The target is the MD-2-related lipid-recognition domain-containing protein from Sophophora.

Here is its sequence: MKYLLWISLLFIGESHGYVRLTNLKCESYDKSFVVFPECRLKVLGRGIIGANIHVKLLKLPINRMVVRFITYRKLNGYHPFLFNVSEEHCRVLRYPNRLRVFYYFYTAFMPFSNINHTCPYNDDIYIRNCTLDDRMFAKVPLPKGSYKLTLEMDDGVVNWISIINIHFEIDVD

And here is our starting nanobody: EVQLVESGGGLVQTGDSLRLSCAASGSISNAFLMAWFRQAPGKQRELVARVFILGSPEYADFAKVRFTISRDTAKQTVYLQMSSLRPEDTAVYYCAVILDDKLYWGQGTQVTVSS

Here is the predicted structure of the unmutated complex.
């Protein structure tokens, strides 16, 4: 799986029409703790759009981080759909469980980021040129349509909350 | 905009039960997060209970057995049922909701538990 993820990054530029990012929004609910100096979509070429996110951590070190993935499907507005999964990030890296849905969402972001190590975090978090592809959905099937993936981060005691909303379409052609 | 108003606090004795209510001025059915926090004097605000959209209720360790978060969708109200109260539960209790990417707080309700 690890090597398939790296090999698939080499093919992302040729993948099209299965998953396309359409919007990206970041929000911090405690700006004394977390802000987002960068939160934007970037055209990488050949119809490929990547997410670029800088999470500035204002109170270091970070010793505990809960990460949650929530999916929504767009109908008349966004409605919660199918998944709400969370784990403590540092435990996931110490005790990975490839059978959990959380793991498949998490490993989709990990190669584009500096979150591939356990706690403590002593510097900002970056996600660079992150693309989603259909292999993320091989174990997490979503019907065709428009979606929002919410990535929520907190410290497990809610001293701070931040969210990243990624809007995407699953291929209709 | 949504306004949140907590009620149901007061002075009680150790071992008593109390139900806190948080009435919202508009629909919170699609809230991303509904939560109760508490803050004792001189202490950091701490989570008591929360529920994310599509999620099951989650509790702080001190609350897991004794407290229950729930809601009444018809009344747009979030509840915190507290039982077996202890003096260390003395605090101002706050309701919080994340709705349409905005965080709303109530003004808080005082709970005081005497020995």
């Amino acid at each position: 799986m690890k090597y398939l993820l790296w090999i698939s990054l080499l093919f992302i530029g040729e993948s099209h029409g299965y998953v396309r990012l359409t919007n990206l929004k970041c929000e911090s609910y405690d700006k004394s703790f977390v802000v987002f100096p960068e939160c934007r979509l970037k055209v990488l070429g050949r119809g490929i759009i990547g997410a670029n996110i800088h999470v500035k951590l204002l109170k270091l070190p970070i010793n505990r981080m809960v990460v949650r993935f929530i999916t929504y499907r767009k109908l008349n507005g966004y409605h919660p759909f199918l998944f709400n999964v969370s784990e403590e990030h540092c435990r996931v890296l110490r005790y990975p469980n490839r059978l959990r849905v959380f793991y498949y969402f998490y490993t989709a972001f990990m190669p584009f980021s500096n979150i591939n190590h356990t706690c403590p975090y002593n510097d900002d978090i970056y996600i660079r040129n992150c693309t989603l592809d259909d292999r993320m959905f091989a174990k997490v099937p979503l019907p065709k349509g428009s979606y929002k993936l919410t990535l929520e981060m907190d410290d497990g005691v809610v001293n701070w909350i931040s969210i990243i909303n990624i809007h995407f379409e699953i291929d209709v052609d | 905009e949504v306004q949140l108003v907590e009620s149901g606090g007061g002075l009680v004795q150790t071992g008593d039960s109390l139900r806190l209510s948080c009435a919202a001025s508009g629909s919170i059915s699609n809230a991303f997060l509904m939560a109760w926090f508490r803050q004792a004097p001189g202490k950091q605000r701490e989570l008591v209970a929360r529920v994310f959209i599509l999620g099951s209720p989650e509790y702080a360790d001190f609350a897991k057995v004794r407290f229950t978060i729930s809601r009444d969708t018809a009344k747009q109200t979030v509840y915190l049922q507290m039982s077996s109260l202890r003096p260390e539960d003395t605090a101002v209790y706050y309701c919080a909701v994340i709705l349409d990417d905005k965080l709303y707080w109530g003004q808080g309700t005082q709970v005081t538990v005497s020995s």

The structures and binding effects you'll hear about may be plausible, but all are computed, not measured.

We begin with Leu103Val, in the binder's CDR3. The predicted outcome for engagement of the target is a loss. Leucine rests against the target's Tyr29, whereas with valine the complex cannot be modelled reliably. Valine is shorter and branches next to the backbone, so it may reach that ring poorly. The starting sequence remains the template, our best design so far.

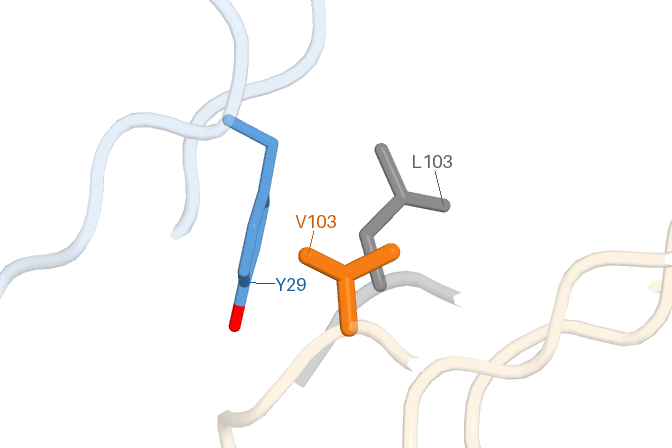
Leu103Val beside target Tyr29, with the old side chain in gray, the new one in orange and the target in blue. These views use one predicted model apiece and draw its polar contacts as dashes; the text goes by what most predictions agree on, which may be fewer bonds.

For the design with Gly55Ile and Ile98Val, we'd expect binding to be far weaker than the template's. Gly55, in CDR2, only grazes target Asn84, while Ile98, in CDR3, lies against target Tyr29 and Ile161. No dependable binding mode emerges. Added bulk could strain one loop, or lost bulk could loosen the other, but we can't separate the two.

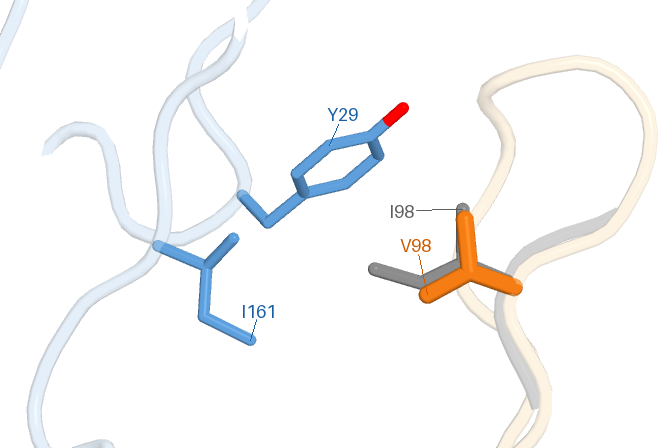
Ile98Val laid onto the template's pose, with target Tyr29 and Ile161.

Next comes Phe52Asp, in CDR2. Predicted affinity after this change: greatly reduced. The phenylalanine ring lies along target Arg68 and Glu152, whose charged ends sit on hydrocarbon stems. Aspartate might conceivably pair with the arginine, but the binder's placement becomes uncertain. Probably it gives up the ring's broad surface while bringing negative charge near the target's Glu152 and Asp154.

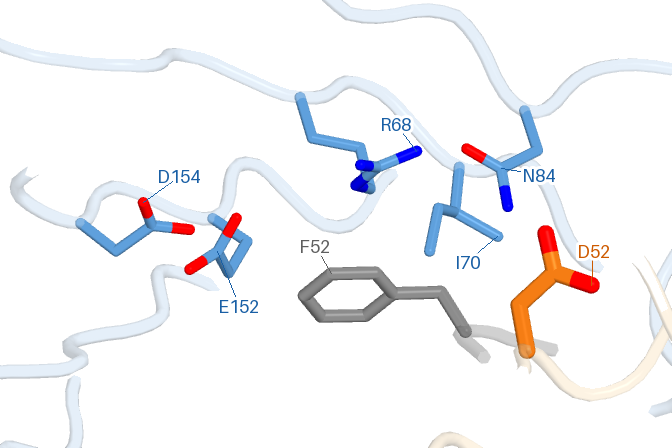
Phe52Asp laid onto the template's pose, with target Arg68, Glu152 and Asp154.

Glu58Ile and Leu103Ile together seem to diminish predicted affinity sharply. Glu58, in CDR2, forms a salt bridge with target Arg68, which isoleucine cannot do, and the other change again puts an early-branching side chain beside target Tyr29. Either could be costly, and we have no trustworthy structure to consult.

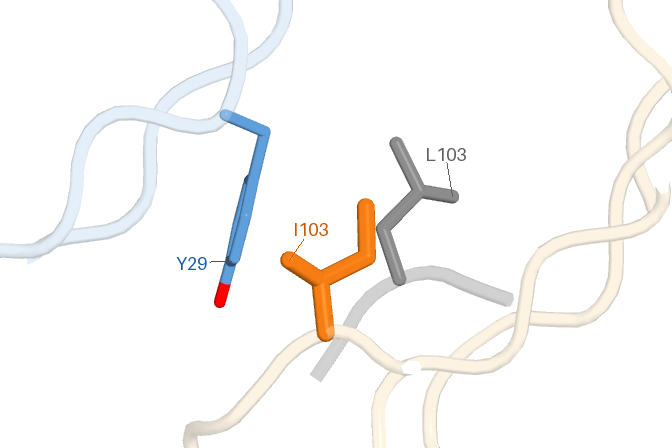
Leu103Ile beside target Tyr29.

Now Leu54Met, in CDR2, where the predicted outcome is a gain of affinity. Leucine touches target Pro80; methionine keeps that contact and also reaches target Asn84. Its longer, flexible chain plausibly follows this surface better while staying nonpolar. This design becomes the template.

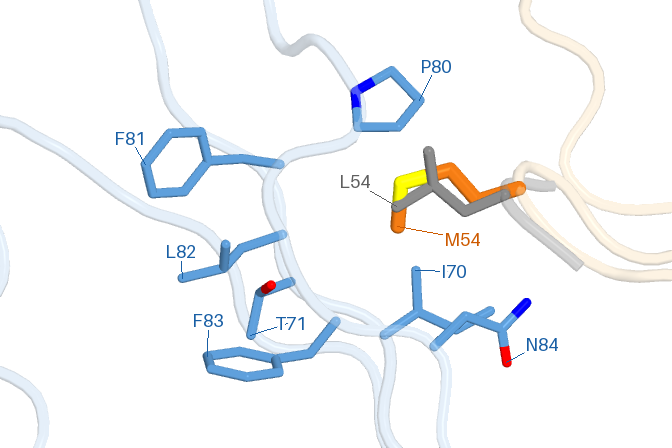
Leu54Met with the target stretch from Pro80 to Asn84.

For Phe32Lys with Met54Asn, the computed outcome for target engagement is a large loss. Phe32, in CDR1, sits against target Ile70, Thr150, Glu152 and Ile163, and Met54 spans target Pro80 and Asn84. The new design has no well-defined position on the target. Putting a charge at one packing site and a short polar group at another likely sacrifices hydrophobic contact, though we can't divide the blame.

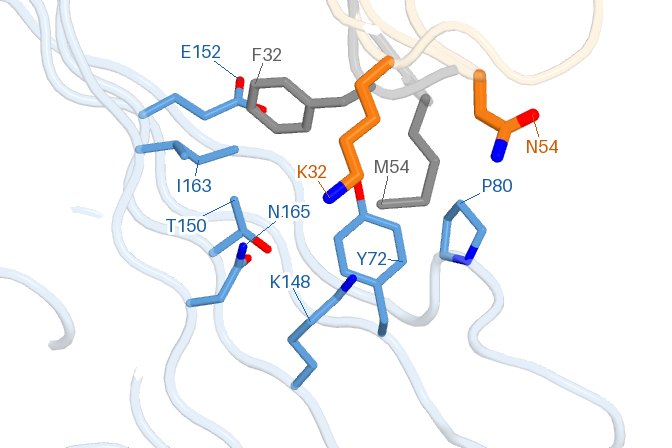
Phe32Lys and Met54Asn with target Pro80, Thr150, Glu152 and Ile163.

With Asn30Gln and Asp101Glu, we'd expect binding on par with the template's. In CDR1, Asn30 has no steady partner, and glutamine merely brushes target Pro80. In CDR3, either acid at 101 makes a backbone hydrogen bond with target Tyr29 and a hydrogen bond with target Asn165. The interface hardly differs, and neither change is kept.

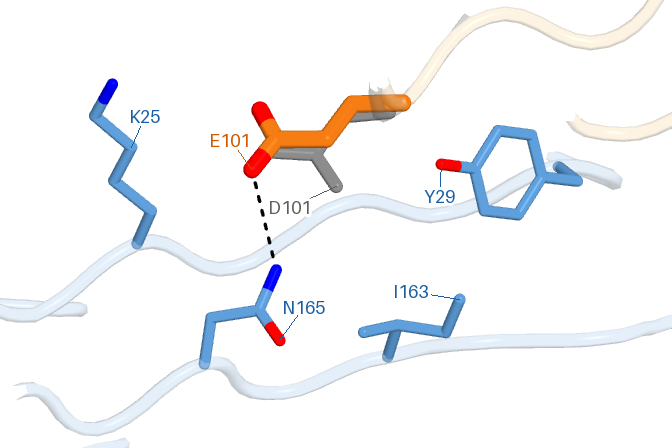
Asp101Glu with target Lys25, Tyr29, Ile163 and Asn165.

After Met54Thr and Glu58Gln, modelled affinity is much reduced, and the docking is unreliable. Threonine probably lacks methionine's reach across target Pro80 and Asn84. Glutamine keeps glutamate's shape but loses the charge that pairs with target Arg68. That charge may matter all the more because the binder's own Arg50 sits close to the same arginine.

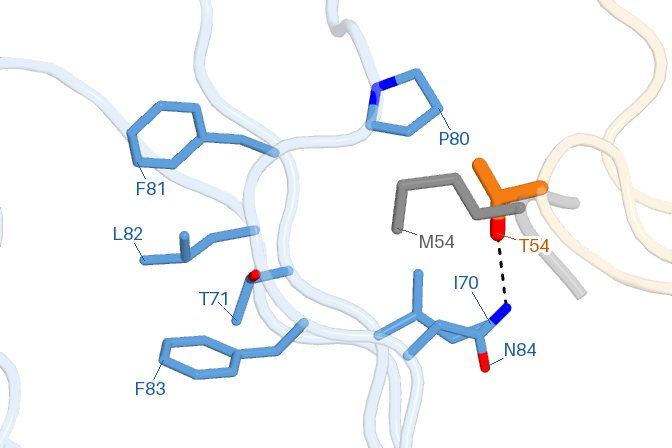
Met54Thr with the target stretch from Pro80 to Asn84.

Ile53Arg with Ile98Val seems to cut predicted affinity severely. Ile53, in CDR2, nestles among target Ile70, Tyr72 and Pro80, with a backbone hydrogen bond to target Asn84, and Ile98 leans on target Tyr29. The new contacts can't be established. A long, charged arginine looks ill suited to that hydrophobic patch, but Val98 also appeared in an earlier large loss and may contribute.

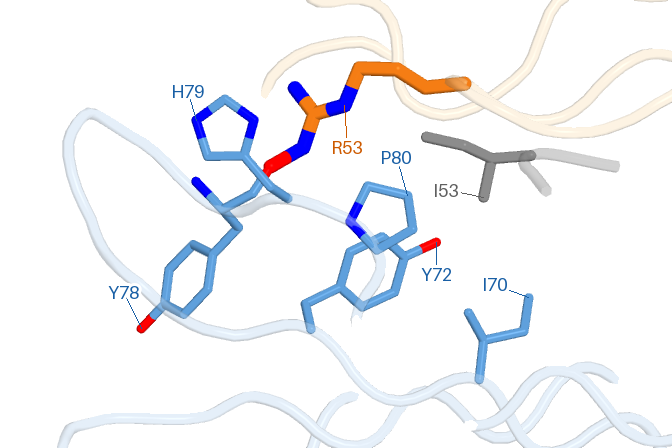
Ile53Arg with target Ile70, Tyr72 and Pro80.

Take Phe52Trp with Ile98Leu. The prediction is a large loss of affinity, with no convincing bound arrangement. Both changes preserve chemical class, which suggests that shape matters. Tryptophan may be too big for the space along target Arg68 and Glu152, or leucine may meet target Tyr29 less snugly than isoleucine does.

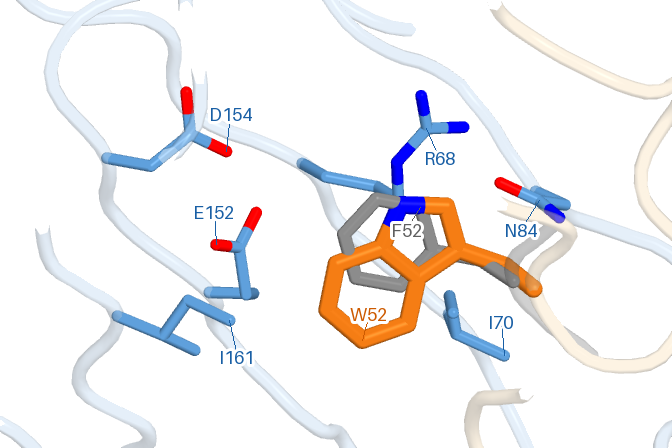
Phe52Trp with target Arg68, Glu152 and Ile161.

When Phe52Trp is paired with Leu33Phe, the predicted outcome for engagement is again a large loss. Leu33, in CDR1, only skims target Ile161, and with both side chains enlarged we can't say where the binder sits. Two losses sharing tryptophan cast suspicion on it, although it is never tested alone.

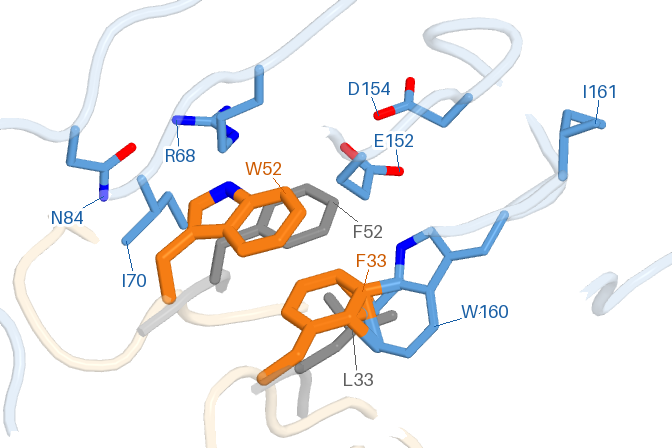
Phe52Trp and Leu33Phe with target Arg68, Glu152, Trp160 and Ile161.

For Phe32Leu with Asp101Glu, we'd expect stronger binding than the template's. Leucine keeps the contact with target Ile163 but gives up Ile70, Thr150 and Glu152. Glutamate retains the hydrogen bonds to target Tyr29 and Asn165, and now reaches target Lys25, lying against it and forming a salt bridge. It's tempting to credit that bridge, but the same change brought no gain alongside Asn30Gln, and this pair doesn't isolate it. Both changes enter the template, joining Met54.

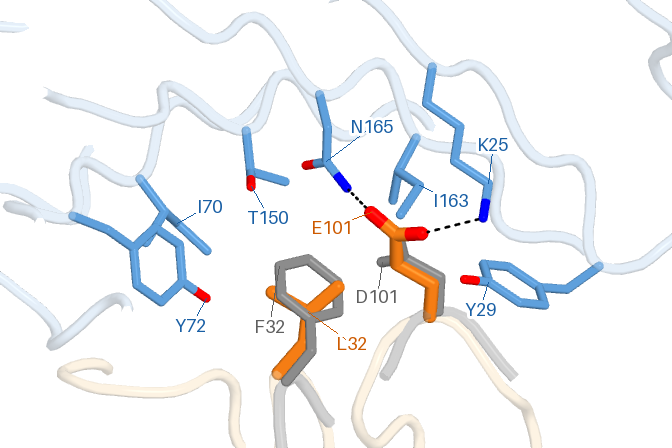
Phe32Leu and Asp101Glu with target Lys25, Tyr29, Ile163 and Asn165.

Then we have Glu101Asp with Leu103Met. Predicted affinity: improved. Back at aspartate, position 101 loses target Lys25, keeps its hydrogen bonds and settles against target Ile163, so the salt bridge appears dispensable. Met103 rests on target Tyr29, as leucine did. A pliable, sulfur-bearing chain may suit that ring, but the contacts alone don't explain the gain. We carry both changes forward.

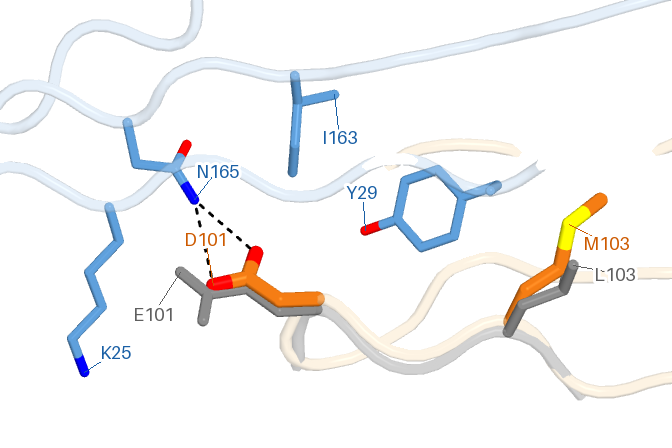
Glu101Asp and Leu103Met with target Lys25, Tyr29, Ile163 and Asn165.

Phe52Tyr and Asp101Tyr seem to diminish computed affinity greatly, leaving the complex ill defined. In the template, Phe52 fits against target Arg68, Glu152 and Ile161, where even an added hydroxyl might crowd it. At 101, a bulky ring could disturb the compact acid's contacts with target Tyr29, Ile163 and Asn165. Neither change is kept.

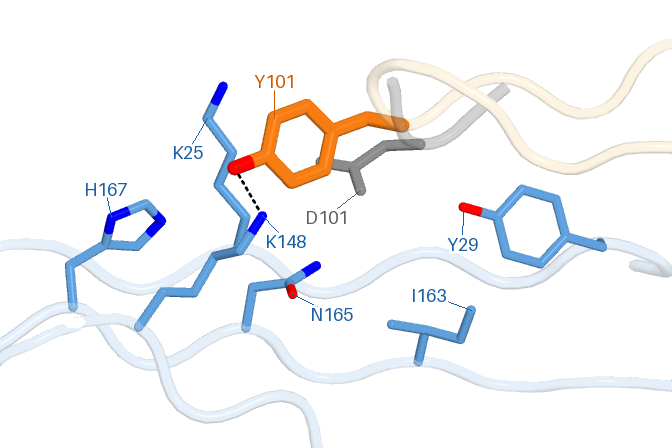
Asp101Tyr with target Lys25, Tyr29, Ile163 and Asn165.

For Leu32Phe on its own, the prediction is a large loss of affinity. Leucine here touches target Thr150 and Ile163; phenylalanine keeps both and regains target Ile70 and Glu152. Wider contact doesn't explain a loss, though the rigid ring may fit at some cost to its surroundings. This reversal does isolate position 32: in this template, the predictions prefer leucine, and it stays.

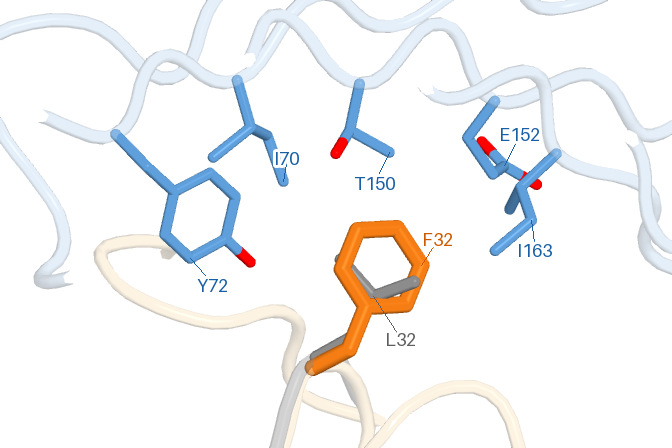
Leu32Phe with target Ile70, Thr150, Glu152 and Ile163.

Our best design therefore carries Phe32Leu, Leu54Met and Leu103Met, with position 101 back at its original aspartate. It is predicted to bind far better than the starting nanobody, and its interface is modelled with confidence.

Here is its sequence: EVQLVESGGGLVQTGDSLRLSCAASGSISNALLMAWFRQAPGKQRELVARVFIMGSPEYADFAKVRFTISRDTAKQTVYLQMSSLRPEDTAVYYCAVILDDKMYWGQGTQVTVSS

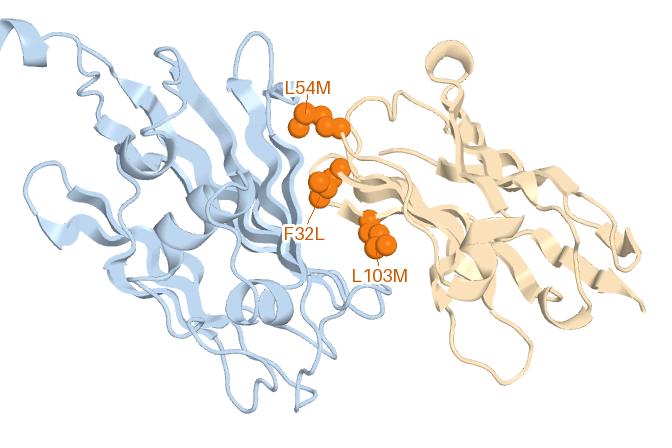
The whole final complex, with the target pale blue, the binder pale orange, and binder Leu32, Met54 and Met103 as orange spheres.

So what does this target want from a binder? The predictions favor nonpolar side chains of closely matched size and shape. In CDR2, that means Phe52 along target Arg68, Glu152 and Ile161, Ile53 among target Ile70, Tyr72 and Pro80, and a long, flexible Met54 reaching from target Pro80 to Asn84. In CDR1, it means leucine rather than phenylalanine at 32. In CDR3, Ile98 and Met103 cover target Tyr29, though methionine's own share of the gain is unresolved. Framework Phe37 and Leu47, never varied, rest on target Val158.

Around that packing, the favored design keeps its polar partners: binder Glu58 with target Arg68, the unvaried binder Arg50 with target Asp154, and an acid at binder position 101 hydrogen-bonded to target Tyr29 and Asn165.

The clearest things to avoid are aspartate at 52, valine at 103 and a return to phenylalanine at 32. Paired changes also warn, less directly, against larger rings at 52 or 101, positive charge at 32 or 53, short polar residues at 54, removing the charge at 58 and replacing Ile98. And don't judge a change by added contacts alone, because here a side chain that touches less of the target can be predicted to bind better.